Editing a minibinder against a Spirochaetota J domain-containing protein

The target is a J domain-containing protein from an unclassified Spirochaetota bacterium, possibly just one domain of it. The site consists of a strand, its flanking loops and nearby helices.

Target sequence: MINYIRILKPDDSATPEEIKQRYRELVKQNHPDIFPEDQRREQNLILMEINEAYLILHEHKDEVTEPPVQTVDENKLFPVIHKDPAYVYYKSGTDHLNQGNYIFNWSRYTPKNKKYHFDVRKGSLLRTASEALEHYTLAYKAYMKVCSSYPGSIWAADSLEKLNLIEKLNERYSEIIERLT

Starting minibinder: HSNRKITAEELLDLAIAADATVEVDEENQEILEQLFELGIFPVEEAGGKTVTVTKDSTEESIKEQIEKLNQ

A model of the two together, with the target as the first chain:
Amino acid sequence: MINYIRILKPDDSATPEEIKQRYRELVKQNHPDIFPEDQRREQNLILMEINEAYLILHEHKDEVTEPPVQTVDENKLFPVIHKDPAYVYYKSGTDHLNQGNYIFNWSRYTPKNKKYHFDVRKGSLLRTASEALEHYTLAYKAYMKVCSSYPGSIWAADSLEKLNLIEKLNERYSEIIERLT
Amino acid sequence: HSNRKITAEELLDLAIAADATVEVDEENQEILEQLFELGIFPVEEAGGKTVTVTKDSTEESIKEQIEKLNQ
């Protein structure tokens, strides 16, 4: 399993600009469109993990608190994870979080003449913000289910962190909708 | 009175009010980062009025572009 926080910030000396450049390169290398169609679903999940890692580092500059667990006994880890009923809700939450975050994926869009284009017309922004909020709402409900019904699960701690992340994302898109209405 | 660079929030307010699209050079990292923070993402090119943002763009210079686009 790849720890994208470590990929983006390999040590404490990495500057915010270096982290941002590594993020953009990592997103470009893992873009679903450069992979066979039957691999695009898996590549979307990878891309969303990369986006999540970048959001963590951007919100908490210079804060990489612990190294991730690098290598563990896969048999011990995988059987426990797959049998945990909380995993169903955690996976659903992660899938919806990834769908909402996919809207942020700038490598989906190839710049024309070295320019990015933004359609900030009211109808387009409202549709985009509403789609993102729908996915984040469903992700929030799923992660909340993990935290409320399965607080002793190995998925509960990360579900709580995802709830906090989604609150920030919801605020962002709600502000867009409020500005436009 | 300031030659302050336009922020992404100011740009969006002006462009939305003008019913315009926005172009930003890929090298203009500051405004692109601000747009990313606001949750605004690129699209393939769309038709209509287009506001071009440079590194030196100010709120006043963008208002001037918009006035010209509305003529």

Below, residues numbered above 100 are the target's, and the rest belong to the 71-residue binder. Initially, the binder's first strand pairs with target Y116 to F118, its first helix lies against V120 and R179, and its second helix and following loop meet W106, Y109 and F118. Every structure and outcome here comes from prediction, with nothing measured in the lab. Each step is compared with the working design, the best so far.

Step 1 changes I to V at position 16 and G to F at 39. I16 rests against V120, L125 and L180, while G39 hardly reaches the target. The pair ranks about the same and is dropped. V16 keeps only L180, while F39 meets L165, K168, L169, R172 and Y173, so gains and losses may cancel.

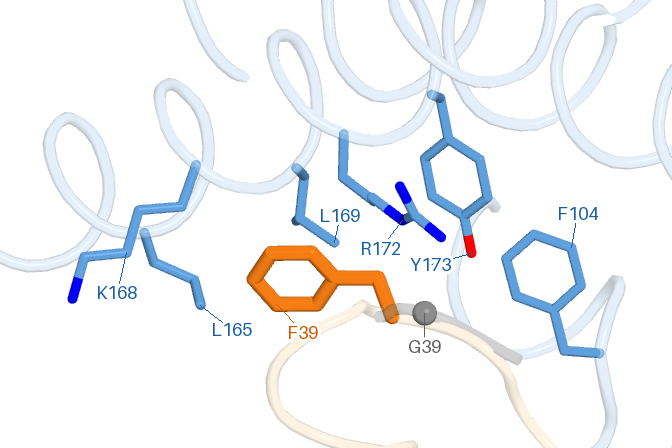
G to F at 39 near target L169, R172 and Y173, with the old side chain gray, the new orange and target residues blue. The close-ups each come from a single predicted structure, whose polar contacts are dashed; some don't hold up in repeat predictions, and the text doesn't count them.

Step 2 changes L to F at 12, D to V at 25, E to D at 37 and F to L at 41. The originals contact V120, K115, R172 and the Y109/T128 pair, respectively. Binding is predicted to weaken. V25 cannot keep the salt bridge to K115, and L41 trades its partners for F104. Either loss could contribute.

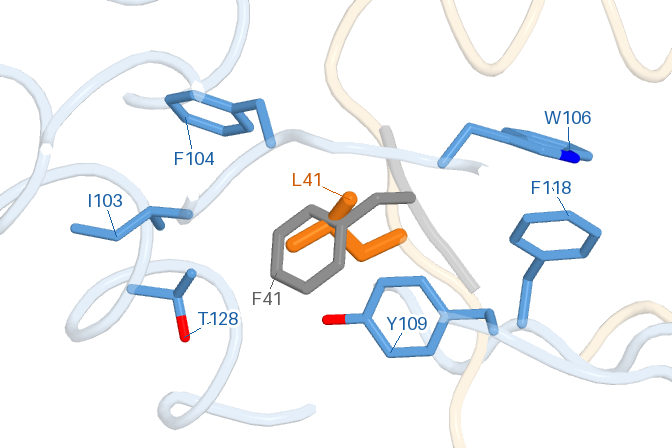
F to L at 41 near target F104, Y109 and T128.

Step 3 changes E to N at position 9, which grazes R179, and V to I at 22, whose backbone pairs with F118. This is expected to enhance affinity, and both edits join the working design. N9 hydrogen bonds to R179, and I22 keeps the pairing while its extra methyl group helps it reach F118 and V120. Either may be responsible.

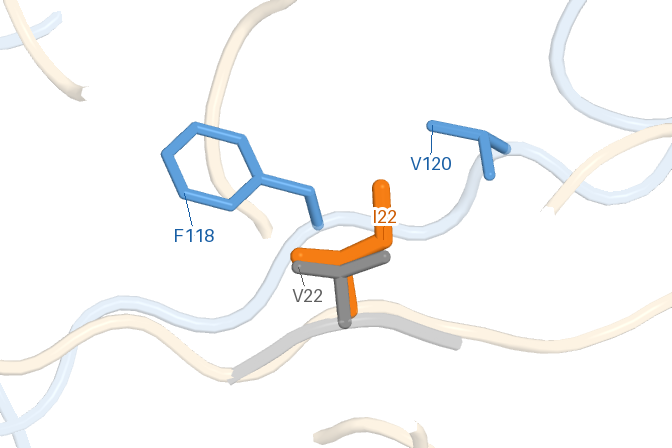
V to I at 22 beside target F118 and V120.

Step 4 changes V to E at 24 and L to E at 38. V24 pairs with Y116 and leans on F118, while L38 skims R172, I176 and R179. The variant ranks far worse, with no reliable binding pose. Burying a carboxylate beside F118 is a plausible cause, though losing L38 could also destabilize the binder.

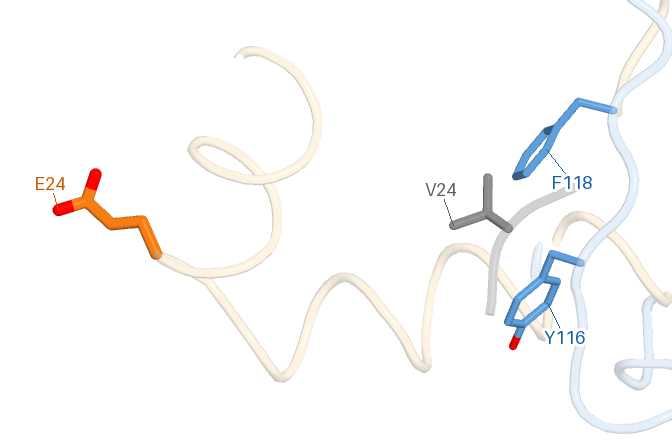
V to E at 24, overlaid on the working design's pose, with target Y116 and F118.

Step 5 changes E to K at 45, a loop position with no consistent partner in the working design. Predicted affinity is essentially unchanged, so E45 stays. K45 finds no lasting partner either, which probably explains why reversing the charge matters little.

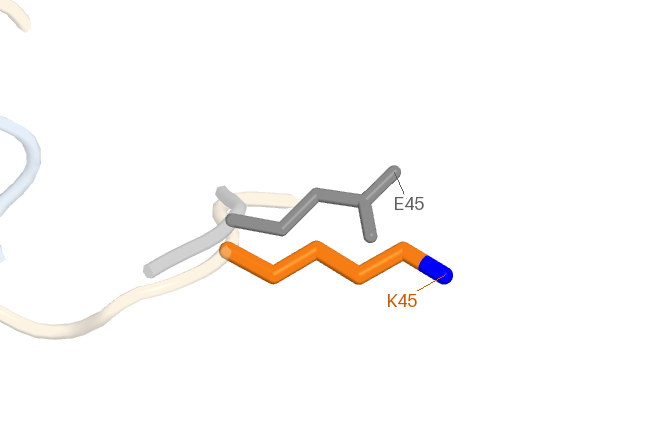
E to K at 45, with no target residue close enough to draw.

Step 6 changes E to S at 26 and L to Y at 32. E26 touches P111, K114 and Y116, and L32 sits against W106, Y116 and F118. The ranking holds level, and neither is kept. S26 retains only K114 and Y32 loses W106, but new contacts from D19 to K122 and F36 to F118 may compensate.

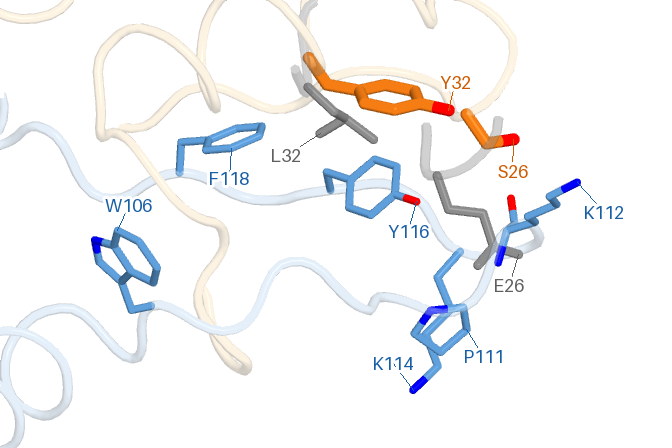
E to S at 26 and L to Y at 32 near target W106, K114, Y116 and F118.

Step 7 changes D to E at 13, E to Q at 37, P to W at 42 and G to A at 47. D13 forms a salt bridge with R179, E37 hydrogen bonds to R172, P42 nestles among W106, Y109, Y116 and F118, and G47 brushes R121. The set is expected to reduce affinity. The bonds to R179 and R172 disappear, and W42 loses W106 and Y109, perhaps because it fits poorly. A47's new hydrogen bond to R121 apparently cannot make up for this.

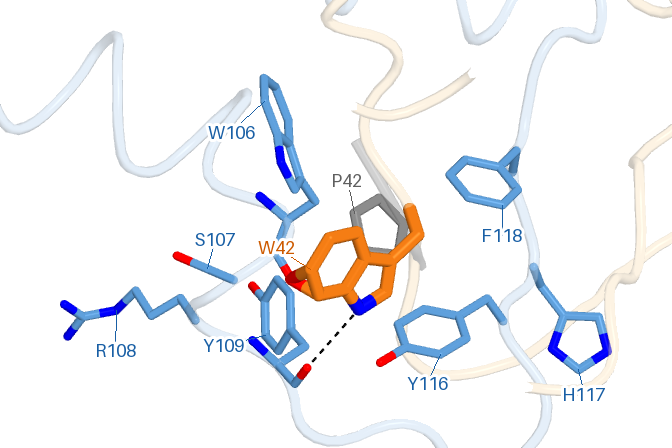
P to W at 42 among target W106, Y109, Y116 and F118.

Step 8 changes E to D at 26, where the glutamate contacts P111, K114 and Y116. No real change in binding is predicted, and E26 remains. D26 keeps those partners and the backbone bond to K114, so the extra length seems dispensable.

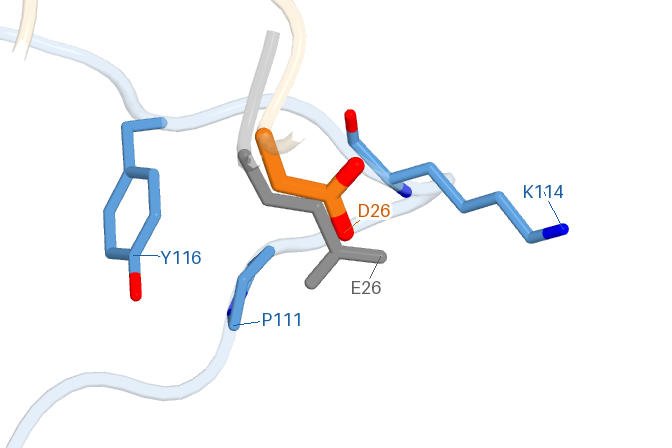
E to D at 26 beside target P111, K114 and Y116.

Step 9 changes E to R at 23, E to N at 26, L to M at 32 and F to L at 41. E23 lies on K115 and H117, E26 on P111, K114 and Y116, L32 on W106, Y116 and F118, and F41 on I103, F104, Y109 and T128. Predicted binding weakens sharply, leaving no trustworthy pose to inspect. R23 might repel K115, and L41 appears in another losing set, but no edit is isolated.

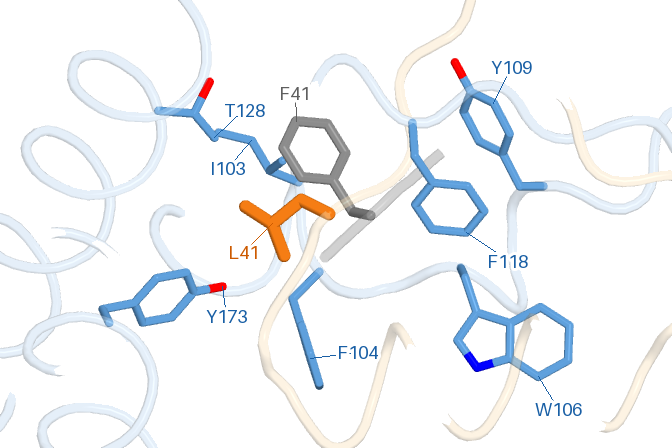
F to L at 41 near target I103, F104, Y109 and T128.

Step 10 changes N to Q at 9, which hydrogen bonds to R179, and D to Q at 25, now only fringing K114 and K115. The result ranks worse. Q25 stays peripheral, while Q9 loses the bond and L12 slips off R179. The longer amide may fit less well there.

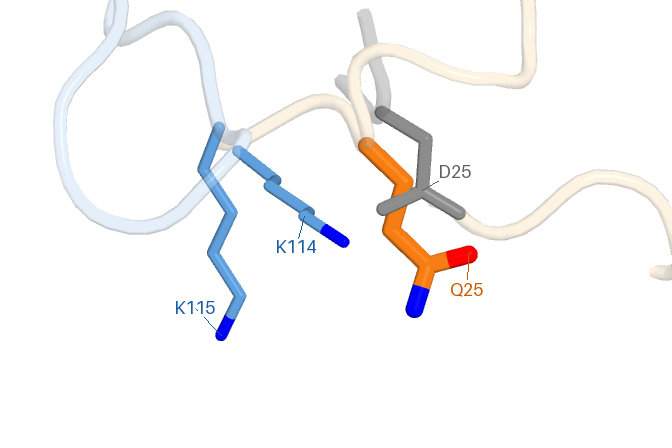
D to Q at 25 near target K114 and K115.

Step 11 changes I to E at 16, against V120, L125 and L180, and V to I at 24, against Y116 and F118. Expected affinity falls. I24 preserves its contacts, but E16 largely disengages, and N9 and L12 lose R179. That points tentatively to the glutamate suiting this nonpolar patch poorly.

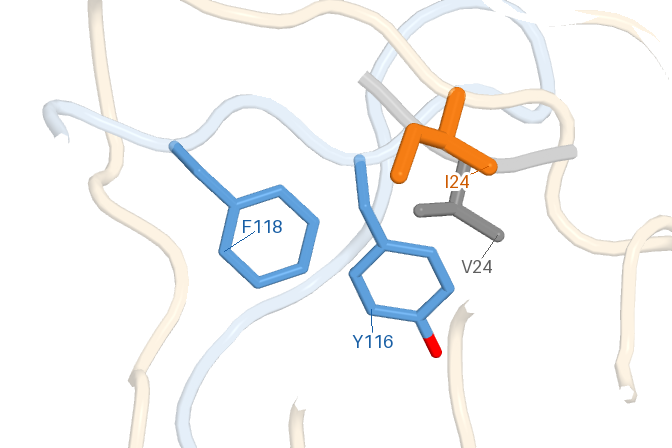
V to I at 24 beside target Y116 and F118.

Step 12 changes F to H at 41, where the ring meets I103, F104, Y109 and T128. This single edit is predicted to strengthen binding and is carried forward. H41 touches just I103 and T128, so the contacts alone don't explain the gain. A smaller, polar ring may be more comfortable beside the threonine hydroxyl.

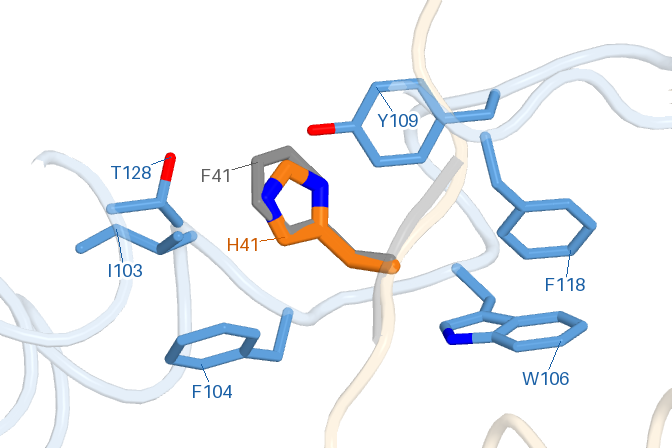
F to H at 41 near target I103, F104, Y109 and T128.

Step 13 changes I to R at 16, E to V at 26, L to F at 35 and E to K at 45. At this point I16 touches V120, R179 and L180, E26 touches P111, K114 and Y116, L35 meets F118, and E45 has a salt bridge to K112. The combination ranks better and becomes the working design. R16 hydrogen bonds to the V120 backbone despite the like charge of nearby K122. V26 adds K115, F35 stays on F118, and K45 and T21 reach H117. These gains may outweigh the bonds N9 and D13 lose to R179, but the credit cannot be divided.

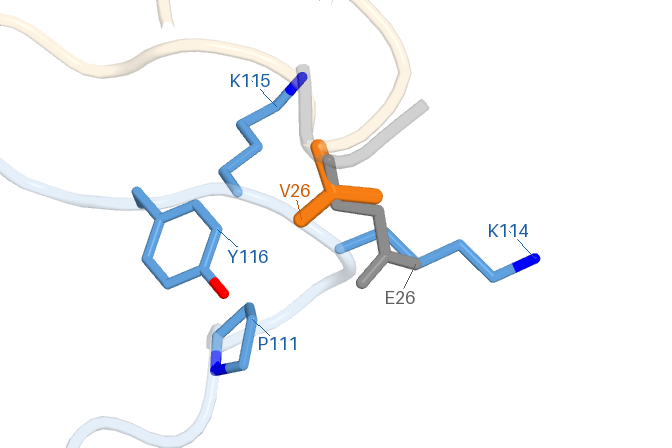
E to V at 26 beside target P111, K114, K115 and Y116.

Step 14 changes P to S at 42, the proline enclosed by W106, Y109, Y116 and F118. A large reduction in affinity is expected. S42 keeps only Y116 and F118, L32 loses W106, and H41 loses a hydrogen bond it has formed with T128. Proline probably both fills this aromatic pocket and stiffens the loop.

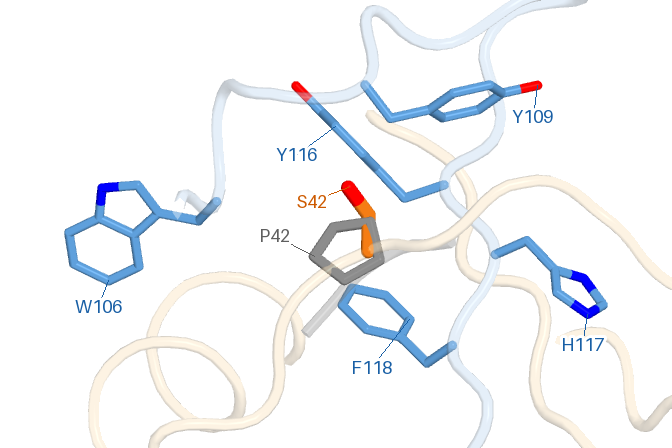
P to S at 42 among target W106, Y109, Y116 and F118.

Step 15 changes L to Y at 12, which rests on V120, and E to Y at 44, at the edge of H117. The design ranks much worse and cannot be placed with confidence. Tyrosine may crowd V120, which would fit F12 also appearing in a losing set, but Y44 cannot be excluded.

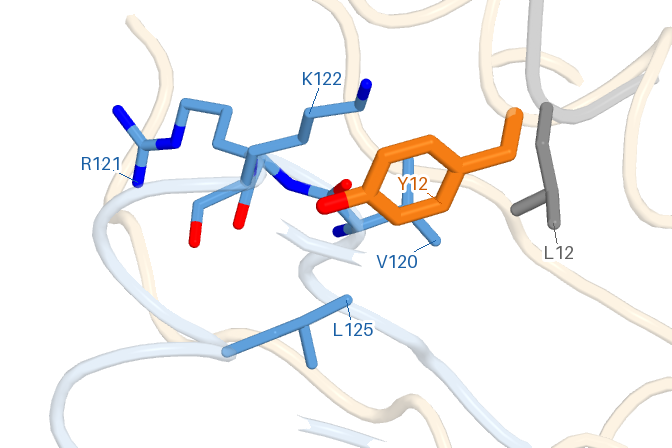
L to Y at 12, overlaid on the working design's pose, near target V120 and L125.

Step 16 changes V to Y at 26, against P111, K114, K115 and Y116, and F to N at 36, against W106 and R172. Weaker binding is predicted. Y26 gives up P111 and K115, suggesting an awkward fit. N36 keeps its partners, though it offers W106 less nonpolar surface.

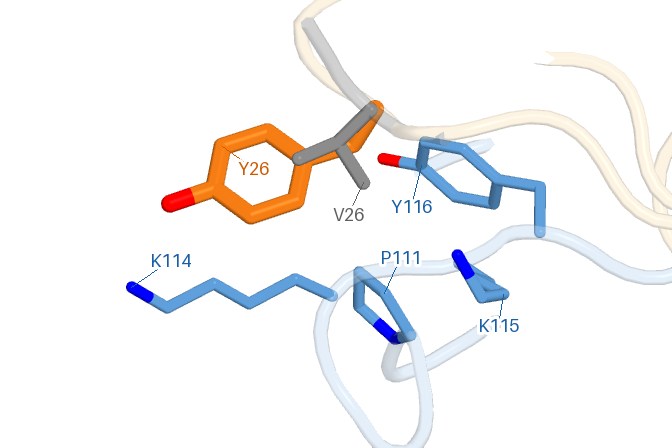
V to Y at 26 beside target P111, K114, K115 and Y116.

The best design overall comes from step 13 and carries N9, R16, I22, V26, F35, H41 and K45. It ranks far better than the start, with a confidently predicted interface.

Final sequence: HSNRKITANELLDLARAADATIEVDVENQEILEQFFELGIHPVEKAGGKTVTVTKDSTEESIKEQIEKLNQ

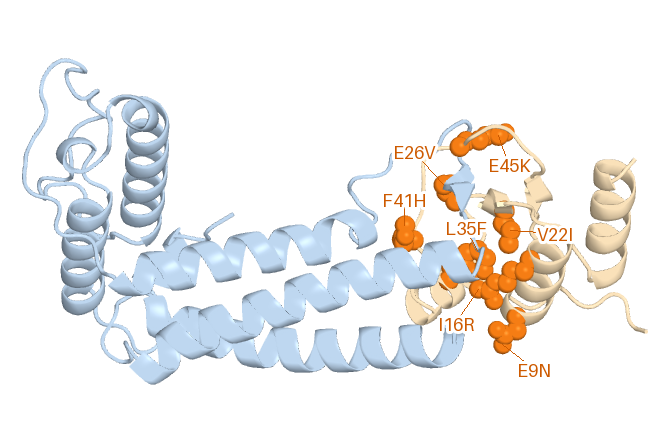
The final complex, with the target pale blue, the binder pale orange and changed side chains as orange spheres.

The predictions favor a binder that pairs its backbone with target K114 to F118 through positions 22, 24, 26 and 43, and covers W106, Y116 and F118 with nonpolar side chains such as I22, V24, L32, F35 and F36. The clearest individual preferences are proline over serine at 42, in the aromatic pocket, and histidine over phenylalanine at 41, beside T128. Near V120, they favor leucine at 12 and accept arginine at 16. Position 26 tolerates several small or medium side chains, and charge at 45 seems to matter little. On the weaker evidence of combined edits, they disfavor glutamate at 16 or 24, leucine at 41, and bulky aromatics at 12, 26 or 42.